# Fitting an antibody Fv to a disulfide oxidoreductase

The surface this antibody covered on its target, a disulfide oxidoreductase, consisted mainly of two helical stretches and their adjoining loops. One stretch presented isoleucine and leucine among polar neighbours, while the other was rich in glutamates and amides.

Target sequence: MVKKIVKKGDLIGEVIKNFPESAIVMLSHGLNCVGCHANELETIEEGAAVHGLINEEIKQMINEINQIINKN

Starting Fv: VH: EVQLVESGGGLVQPGRSLRLSCTASGFNLDNYFIDWVRQAPGKGLEWVAEIIYFQDFIHTEYAESVKGRFTISRDDSKSIVYLQMNSLRTEDTALYYCTRRSLRGVSPYDGRAMTVWGKGTTVTVSS VL: DIQMTQSPSSVSASVGDRVTITCRASQSIRKNLNWYQQKPGKAPKLLIYKTSSLKSGVPSRFSGSGSGTDFTLTISSLQPEDFASYFCQQYAYLRLTFGGGTKVEME

The predicted pose of the binder on its target:
């Protein structure tokens, strides 16, 4: 089984394209324009900062993304 | 007038099955988590399962204690969330609540918290 | 999964007392913690979200604090309507978990 890993430096558009379930996590953390063309080329860290997440909150969001994409 | 009403509880023997319903009114189930939380007599709260429909994607999650035995599902046409409970055990005896959590975390007042609760439905698993 | 250890399991107190309830997480949940109140025969009710933010309509005698693994709910001056059970709940991870609860009862 290949373990999937998303990092804060990954592009939002690529992460959602590869792991659609990650959008649920991003929306729950207030990234409400997920899927918008303006955010397609932003990293997760960049998009999160625009929406007011601090580093600790970004780390939590990334952990949740990695949990949801590696679920059976 | 957001409401959740649980139904389908009862007395059943170990090893049997029971299906609970959570009927939602006053809101659209889309983009909300519906969670099942149970409380054994005289005990604390235990999270059981959750479901959310988001666009074309369905997300479900289960507590380890029920995984493989319980299935959460949704009937969009009736605004009902179901908890199918198979292979019931005496330790599944509890009052079962359904609750609503917002998917979108833009409201600082709700903090991804369970803000809407039903009154619960009782499940008793006894020989 | 994250274990939430709540203490004490019960406390006997009088109106006007200061009551402190603690909740400890088995690993860091940062500030991702909610507190609920449950009165006998009723469904739980949200008191505090994100560690320290009071839900609308909750009296200011309730306060929450903490970060990481250790969290506290304080009732500064207990009122008759505050005799109830209190539960912490983490939401730092996808599988939500509750603390075991603390029953606040009249001495």
């Amino acid at each position: 089984m290949v373990k999937k890993i998303v990092k804060k430096g990954d592009l939002i558009g690529e992460v959602i394209k590869n792991f659609p379930e990650s959008a649920i996590v991003m929306l729950s953390h207030g990234l409400n324009c997920v899927g918008c063309h303006a955010n397609e080329l932003e990293t997760i860290e960049e998009g999160a900062a625009v929406h007011g997440l601090i580093n600790e909150e970004i780390k939590q969001m990334i952990n949740e993304i990695n949990q949801i994409i590696n679920k059976n | 007038e957001v409401q959740l009403v649980e139904s389908g509880g009862g007395l059943v023997q170990p090893g049997r099955s029971l299906r609970l319903s959570c009927t939602a009114s006053g809101f659209n189930l889309d983009n909300y988590f519906i969670d099942w939380v149970r409380q054994a007599p005289g005990k604390g709260l235990e999270w059981v399962a959750e479901i959310i429909y988001f666009q074309d994607f369905i997300h479900t999650e289960y507590a380890e204690s029920v995984k493989g035995r319980f299935t959460i599902s949704r009937d969009d046409s009736k605004s009902i969330v179901y908890l199918q409970m198979n292979s019931l055990r005496t330790e599944d005896t509890a009052l079962y609540y359904c609750t609503r959590r917002s998917l979108r975390g833009v409201s600082p007042y709700d903090g991804r918290a369970m803000t809407v609760w039903g009154k619960g439905t009782t499940v008793t698993v006894s020989s | 999964d994250i274990q939430m250890t709540q203490s004490p399991s019960s406390v006997s107190a009088s109106v006007g007392d200061r009551v402190t309830i603690t909740c400890r997480a088995s690993q860091s949940i940062r500030k991702n913690l909610n507190w609920y109140q449950q009165k006998p025969g009723k469904a739980p009710k949200l008191l505090i979200y994100k560690t320290s933010s009071l839900k609308s309509g909750v009296p200011s005698r309730f306060s929450g604090s903490g970060s990481g693994t250790d969290f506290t709910l304080t009732i500064s001056s207990l009122q008759p309507e505050d005799f109830a059970s209190y539960f912490c709940q983490q939401y730092a991870y996808l599988r939500l978990t509750f603390g075991g609860g603390t029953k606040v009862e009249m001495e």

All structures and outcomes here were computed predictions, with no experimental check. Numbering runs sequentially along each chain. Antibody residues are marked heavy or light; all others belong to the target.

## Heavy F54P

Heavy F54P weakened predicted binding relative to the starting Fv, which remained the working design. Proline removed an aromatic ring and restricted the CDR-H2 backbone, but neither version had a reliable placement on the target, so contacts could not explain the result.

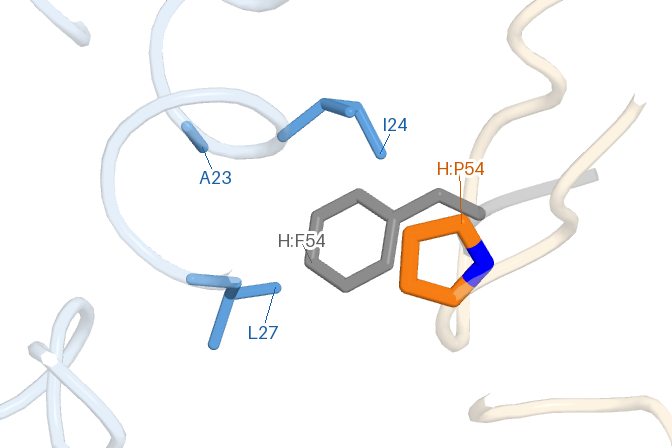
Heavy F54P near target Ala23, Ile24 and Leu27, with the old side chain gray, the new one orange and target residues blue. Each close-up shows one of several predicted models, with close polar atoms joined by dashes; the text follows the consensus of the predictions, so the two can differ.

## Heavy H59T + light N32T + light A92S

With heavy H59T + light N32T + light A92S, modelled binding went down. Small hydroxyl side chains in three loops left the pose uncertain and the cause unclear. None was kept.

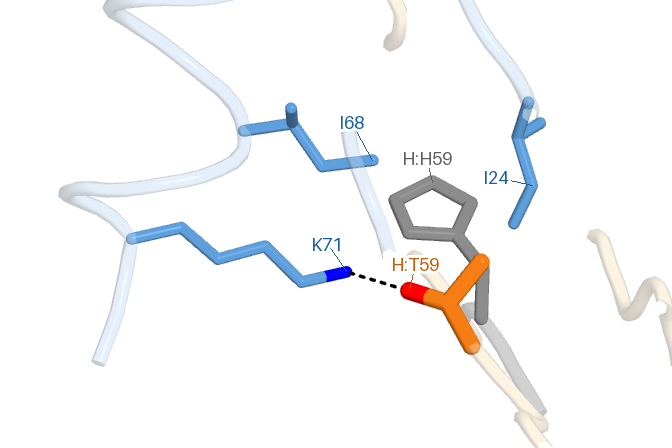
Heavy H59T near target Ile24, Ile68 and Lys71.

## Heavy L103Y + heavy R104F + light L94Y

Heavy L103Y + heavy R104F + light L94Y moved computed binding downward. Aromatic rings can bury considerable surface, but adding them to CDR-H3 and CDR-L3 produced no trustworthy interface to interpret. The starting Fv stayed.

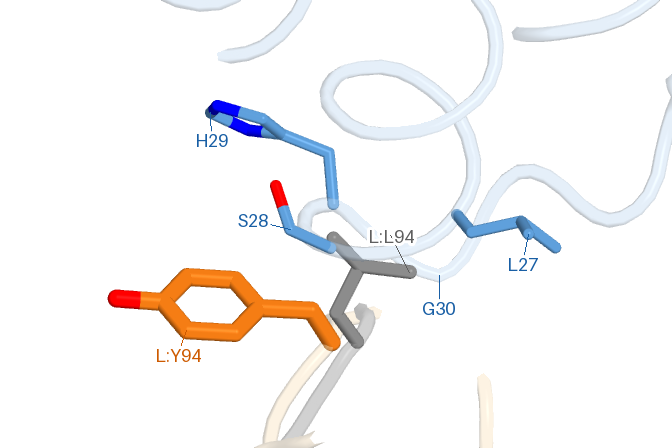
Light L94Y near target Leu27, Ser28 and His29, with the old binder overlaid on the new pose.

## Heavy L103I + heavy R112G + light N32K

The mutant with heavy L103I + heavy R112G + light N32K was expected to bind less tightly than the working design. Its placement was also unresolved, so it was dropped without a structural explanation.

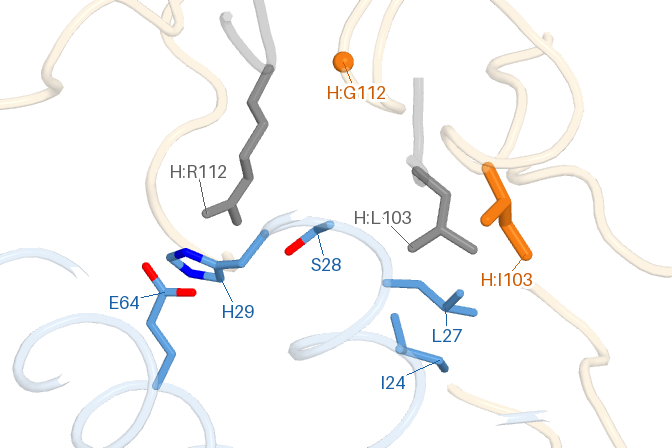
Heavy R112G and heavy L103I near target Ile24, Leu27, Ser28 and Glu64.

## Light R30I

For light R30I, the predicted change in binding was an increase. A credible pose emerged, with light Ile30 in CDR-L1 resting against target Glu56, Glu57 and Gln60. Arginine might seem the natural partner for an acidic patch, but glutamate and glutamine also have hydrocarbon stems, which a compact nonpolar side chain may have fitted better. This became the working design.

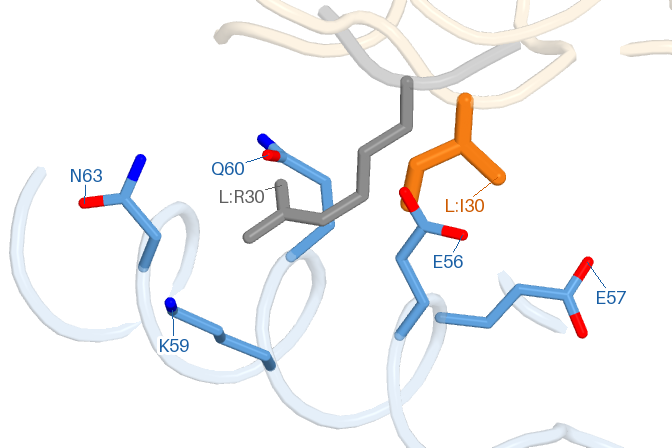
Light R30I near target Glu56, Glu57 and Gln60.

## Heavy F54Y + heavy F57V + light N32K

Heavy F54Y + heavy F57V + light N32K greatly strengthened predicted binding, and all three were carried forward.

In CDR-H2, heavy Tyr54 kept the phenylalanine's contacts with target Ile24 and Leu27 but lost Ala23. The smaller heavy Val57 retained target Glu21 and Ile24 and added Pro20. Light Asn32 had only grazed target Gln60, whereas light Lys32 hydrogen-bonded to His29 and lay against Glu57, forming a salt bridge.

Elsewhere, heavy His59 left target Ile68 to pack and hydrogen-bond with Glu21, and light Tyr93 gained a hydrogen bond to Asn63. Salt bridges from heavy Arg112 to target Glu64 and light Lys50 to target Glu57 disappeared. Better shape and charge matching plausibly outweighed those losses, though no single replacement could be credited.

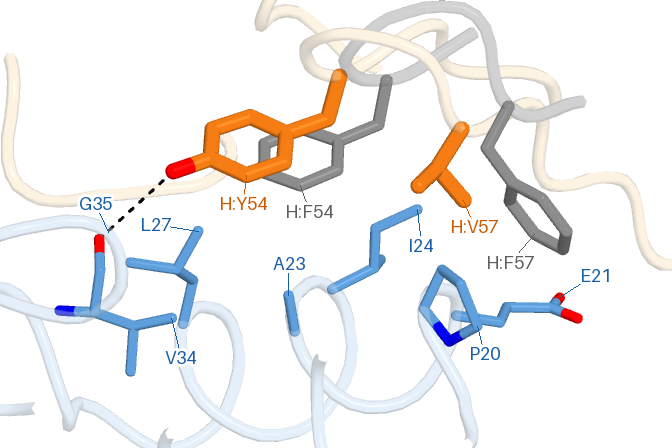
Heavy F54Y and heavy F57V near target Pro20, Glu21, Ile24 and Leu27.

## Heavy I52Q + light S28R + light A92L

With heavy I52Q + light S28R + light A92L, modelled binding fell sharply, and the pose became unreliable. Previously, heavy Ile52 had nestled against target Ile24, light Ser28 had hydrogen-bonded to Glu56 and through its backbone to Gln60, and light Ala92 had skimmed His29, Gln60 and Glu64. Added polarity at the first site or bulk at the others could have been responsible. The set was discarded.

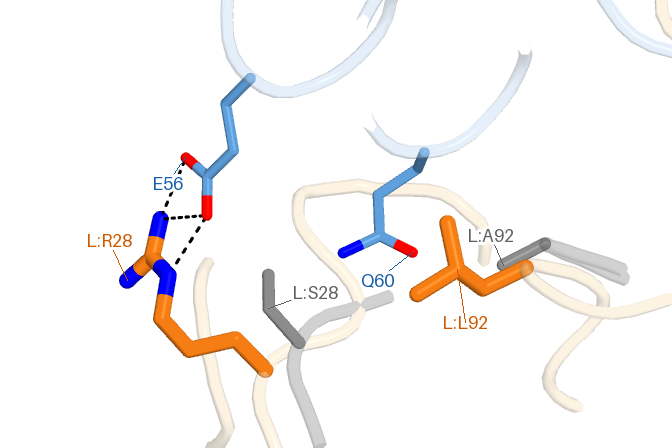
Light A92L and light S28R near target Glu56 and Gln60.

## Light I30L

Light I30L moved computed binding neither appreciably up nor down. Leucine still covered target Glu56 and Glu57, though not Gln60. Light Lys32 lost its packing against Glu57, and light Tyr93 its hydrogen bond to Asn63. A similarly sized hydrophobe apparently sufficed despite those losses. The working design kept isoleucine.

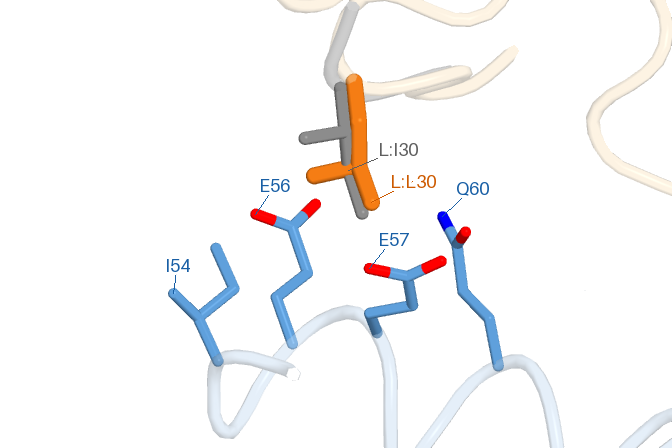
Light I30L near target Ile54, Glu56, Glu57 and Gln60.

## Heavy R112G

The heavy R112G mutant was expected to bind far less tightly and was not kept. This CDR-H3 arginine had only brushed target Leu27, Ser28 and Gly30, and glycine made no lasting contact, yet the pose shifted. Heavy Ile52 and heavy Tyr54 left target Ile24, and heavy Val57 left Pro20. Heavy Tyr54 instead engaged target Asn32, while heavy Arg104 hydrogen-bonded to the His29 backbone. Glycine's flexibility may have loosened a loop that positioned its neighbours.

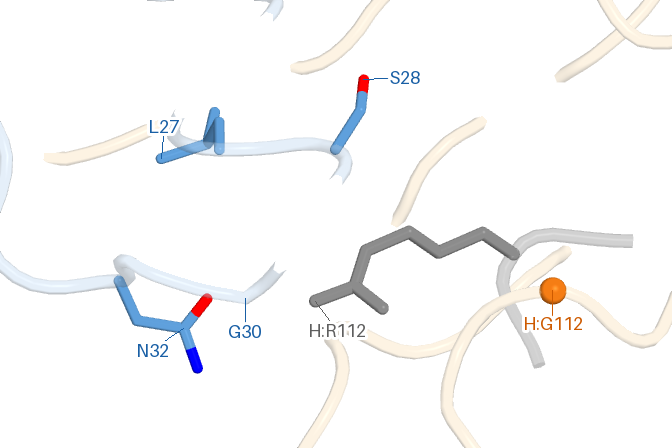
Heavy R112G near target Leu27, Ser28 and Gly30.

## Heavy R112N

For heavy R112N, the prediction was essentially no change in binding. Asparagine exchanged arginine's glancing contacts for a hydrogen bond to the backbone of target Ser28. Alongside the glycine result, this suggested that having a side chain mattered more than positive charge. Arginine stayed in the working design.

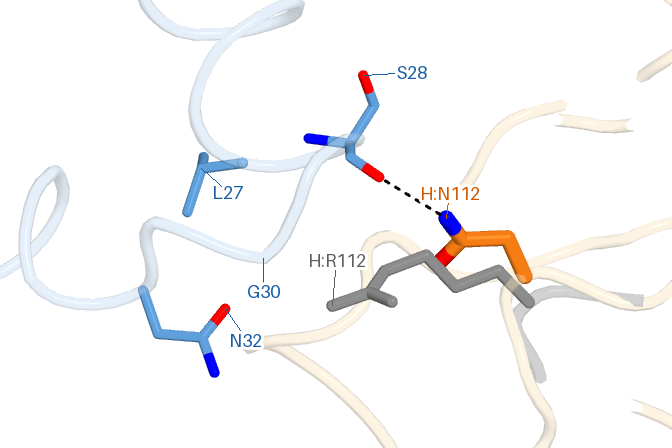
Heavy R112N near target Leu27, Ser28 and Gly30.

## Light I30S

Light I30S greatly weakened predicted binding and was dropped. Serine touched target Glu57 and hydrogen-bonded to it through both backbone and side chain, but gave up Glu56 and Gln60. Light Lys32 lost its packing and salt bridge with Glu57, and heavy Leu103 left target Ser28. The new hydrogen bonds apparently could not replace the nonpolar cover and neighbouring ion pair.

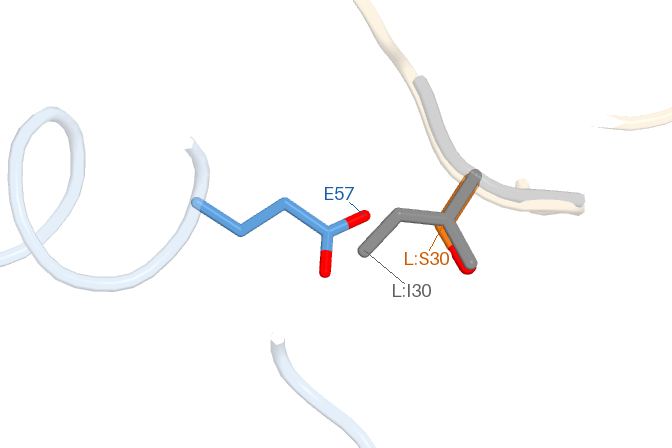
Light I30S near target Glu57, with the old binder overlaid on the new pose.

## Heavy G105Q + heavy R112F + light K32Q

With heavy G105Q + heavy R112F + light K32Q, modelled binding dropped steeply, leaving no dependable pose. Light Gln32 lacked the charge that had paired with target Glu57. Replacing heavy Gly105, which had grazed target Asn32, or making heavy position 112 aromatic might also have distorted CDR-H3. These effects could not be separated, and the working design stood.

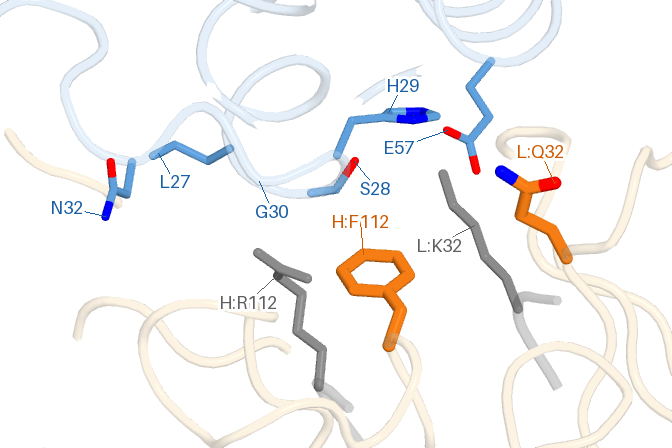
Heavy R112F and light K32Q near target Ser28, His29 and Glu57.

## Heavy R112N + light I30R + light R95K

Heavy R112N + light I30R + light R95K moved computed binding far downward. Light Arg30 contacted target Ile54 and formed a salt bridge with Glu57, but no longer covered Glu56 or Gln60. Heavy Asn112 merely brushed target Ser28, and light Lys95 lost arginine's faint contact with Glu64. The salt bridge between heavy Glu61 and target Lys71 also disappeared, along with some heavy-chain packing. Earlier single replacements made light Arg30 a likely contributor, though light R95K was never tested alone. Nothing was retained.

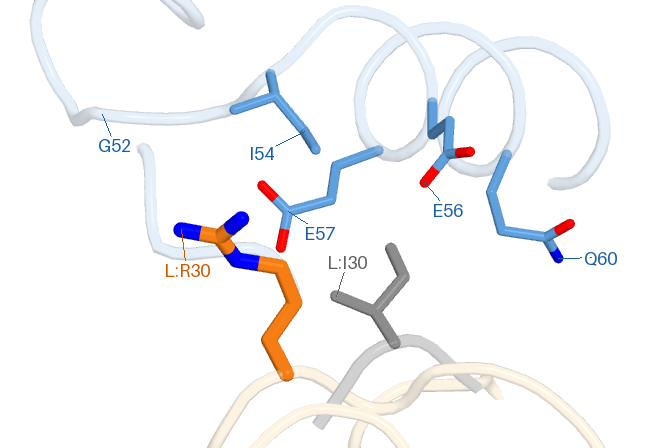
Light I30R near target Ile54, Glu56, Glu57 and Gln60.

## Heavy F33Y + heavy Y54V + light R95K

The mutant with heavy F33Y + heavy Y54V + light R95K was expected to bind much more weakly and was discarded. Heavy Val54 reached target Ile24 but not Leu27, heavy position 33 remained peripheral, and light Lys95 again made no stable contact. Heavy His59 traded target Glu21 for Ile68, while light Leu94 gained Gln67 and Ile68. Losing the aromatic ring's reach may have hurt, but the accompanying replacements prevented firm attribution.

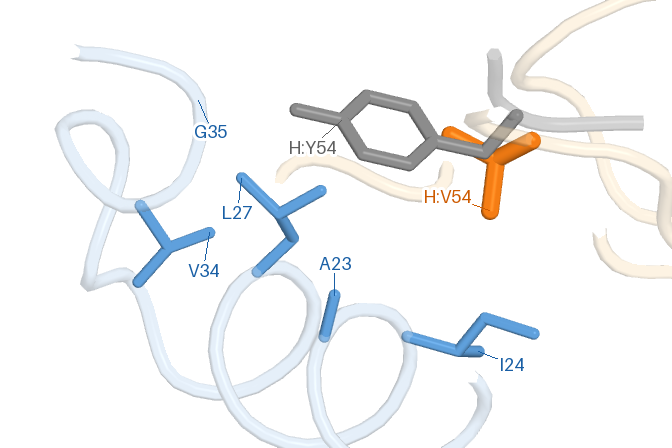
Heavy Y54V near target Ala23, Ile24 and Leu27.

## Light I30T

For light I30T, the prediction was a large decrease in binding, so isoleucine stayed. Threonine retained target Glu56 and Glu57 and lost Gln60, just as leucine had, so those contacts alone did not explain it. Here, however, light Lys32 lost its salt bridge to Glu57 and heavy His59 traded Glu21 for Ile68, although heavy Arg112 regained its bridge to Glu64. A smaller, more polar side chain may have seated the interface differently.

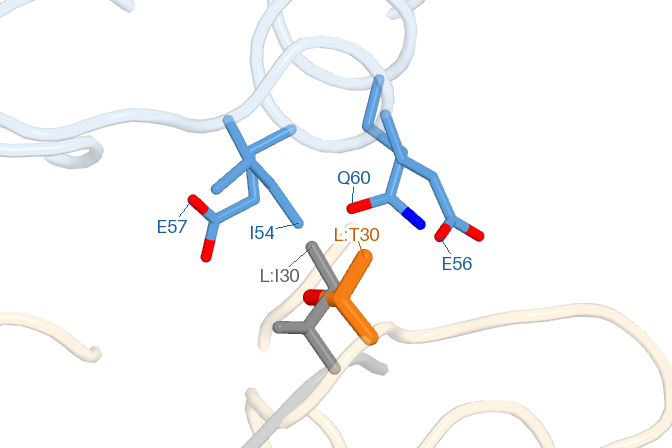
Light I30T near target Glu56, Glu57 and Gln60.

## What the predictions favored

The best design carried heavy F54Y + heavy F57V + light R30I + light N32K. Its predicted binding was far better than the start's, with moderate confidence in the interface.

Final Fv: VH: EVQLVESGGGLVQPGRSLRLSCTASGFNLDNYFIDWVRQAPGKGLEWVAEIIYYQDVIHTEYAESVKGRFTISRDDSKSIVYLQMNSLRTEDTALYYCTRRSLRGVSPYDGRAMTVWGKGTTVTVSS VL: DIQMTQSPSSVSASVGDRVTITCRASQSIIKKLNWYQQKPGKAPKLLIYKTSSLKSGVPSRFSGSGSGTDFTLTISSLQPEDFASYFCQQYAYLRLTFGGGTKVEME

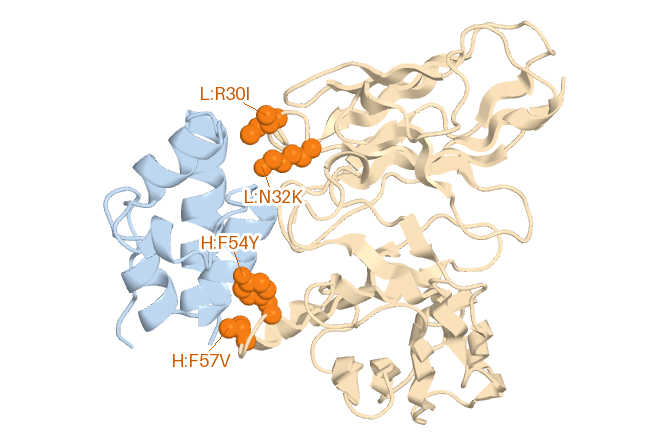
The final complex, with the target pale blue, the binder pale orange and side chains differing from the start as orange spheres.

Against the acidic helix, the predictions favored isoleucine or leucine at light position 30, covering target Glu56 and Glu57. Beside it, light Lys32 supplied a complementary charge, although its benefit was never isolated. Light Ser28, light Tyr93 and the backbone of light Leu94 added hydrogen bonds.

Around target Ile24 and Leu27, the favored design used aliphatic side chains at heavy positions 52, 57 and 103 and an aromatic one at heavy 54. Polar contacts completed the fit, with heavy His59 meeting target Glu21 and heavy Glu61 meeting target Lys71.

The predictions argued against serine, threonine or arginine at light 30, and against glycine at heavy 112, where arginine and asparagine both served. More tentatively, the combined mutants argued against shrinking heavy Tyr54, making heavy Ile52 polar, neutralizing light Lys32, or enlarging light Ser28 and light Ala92.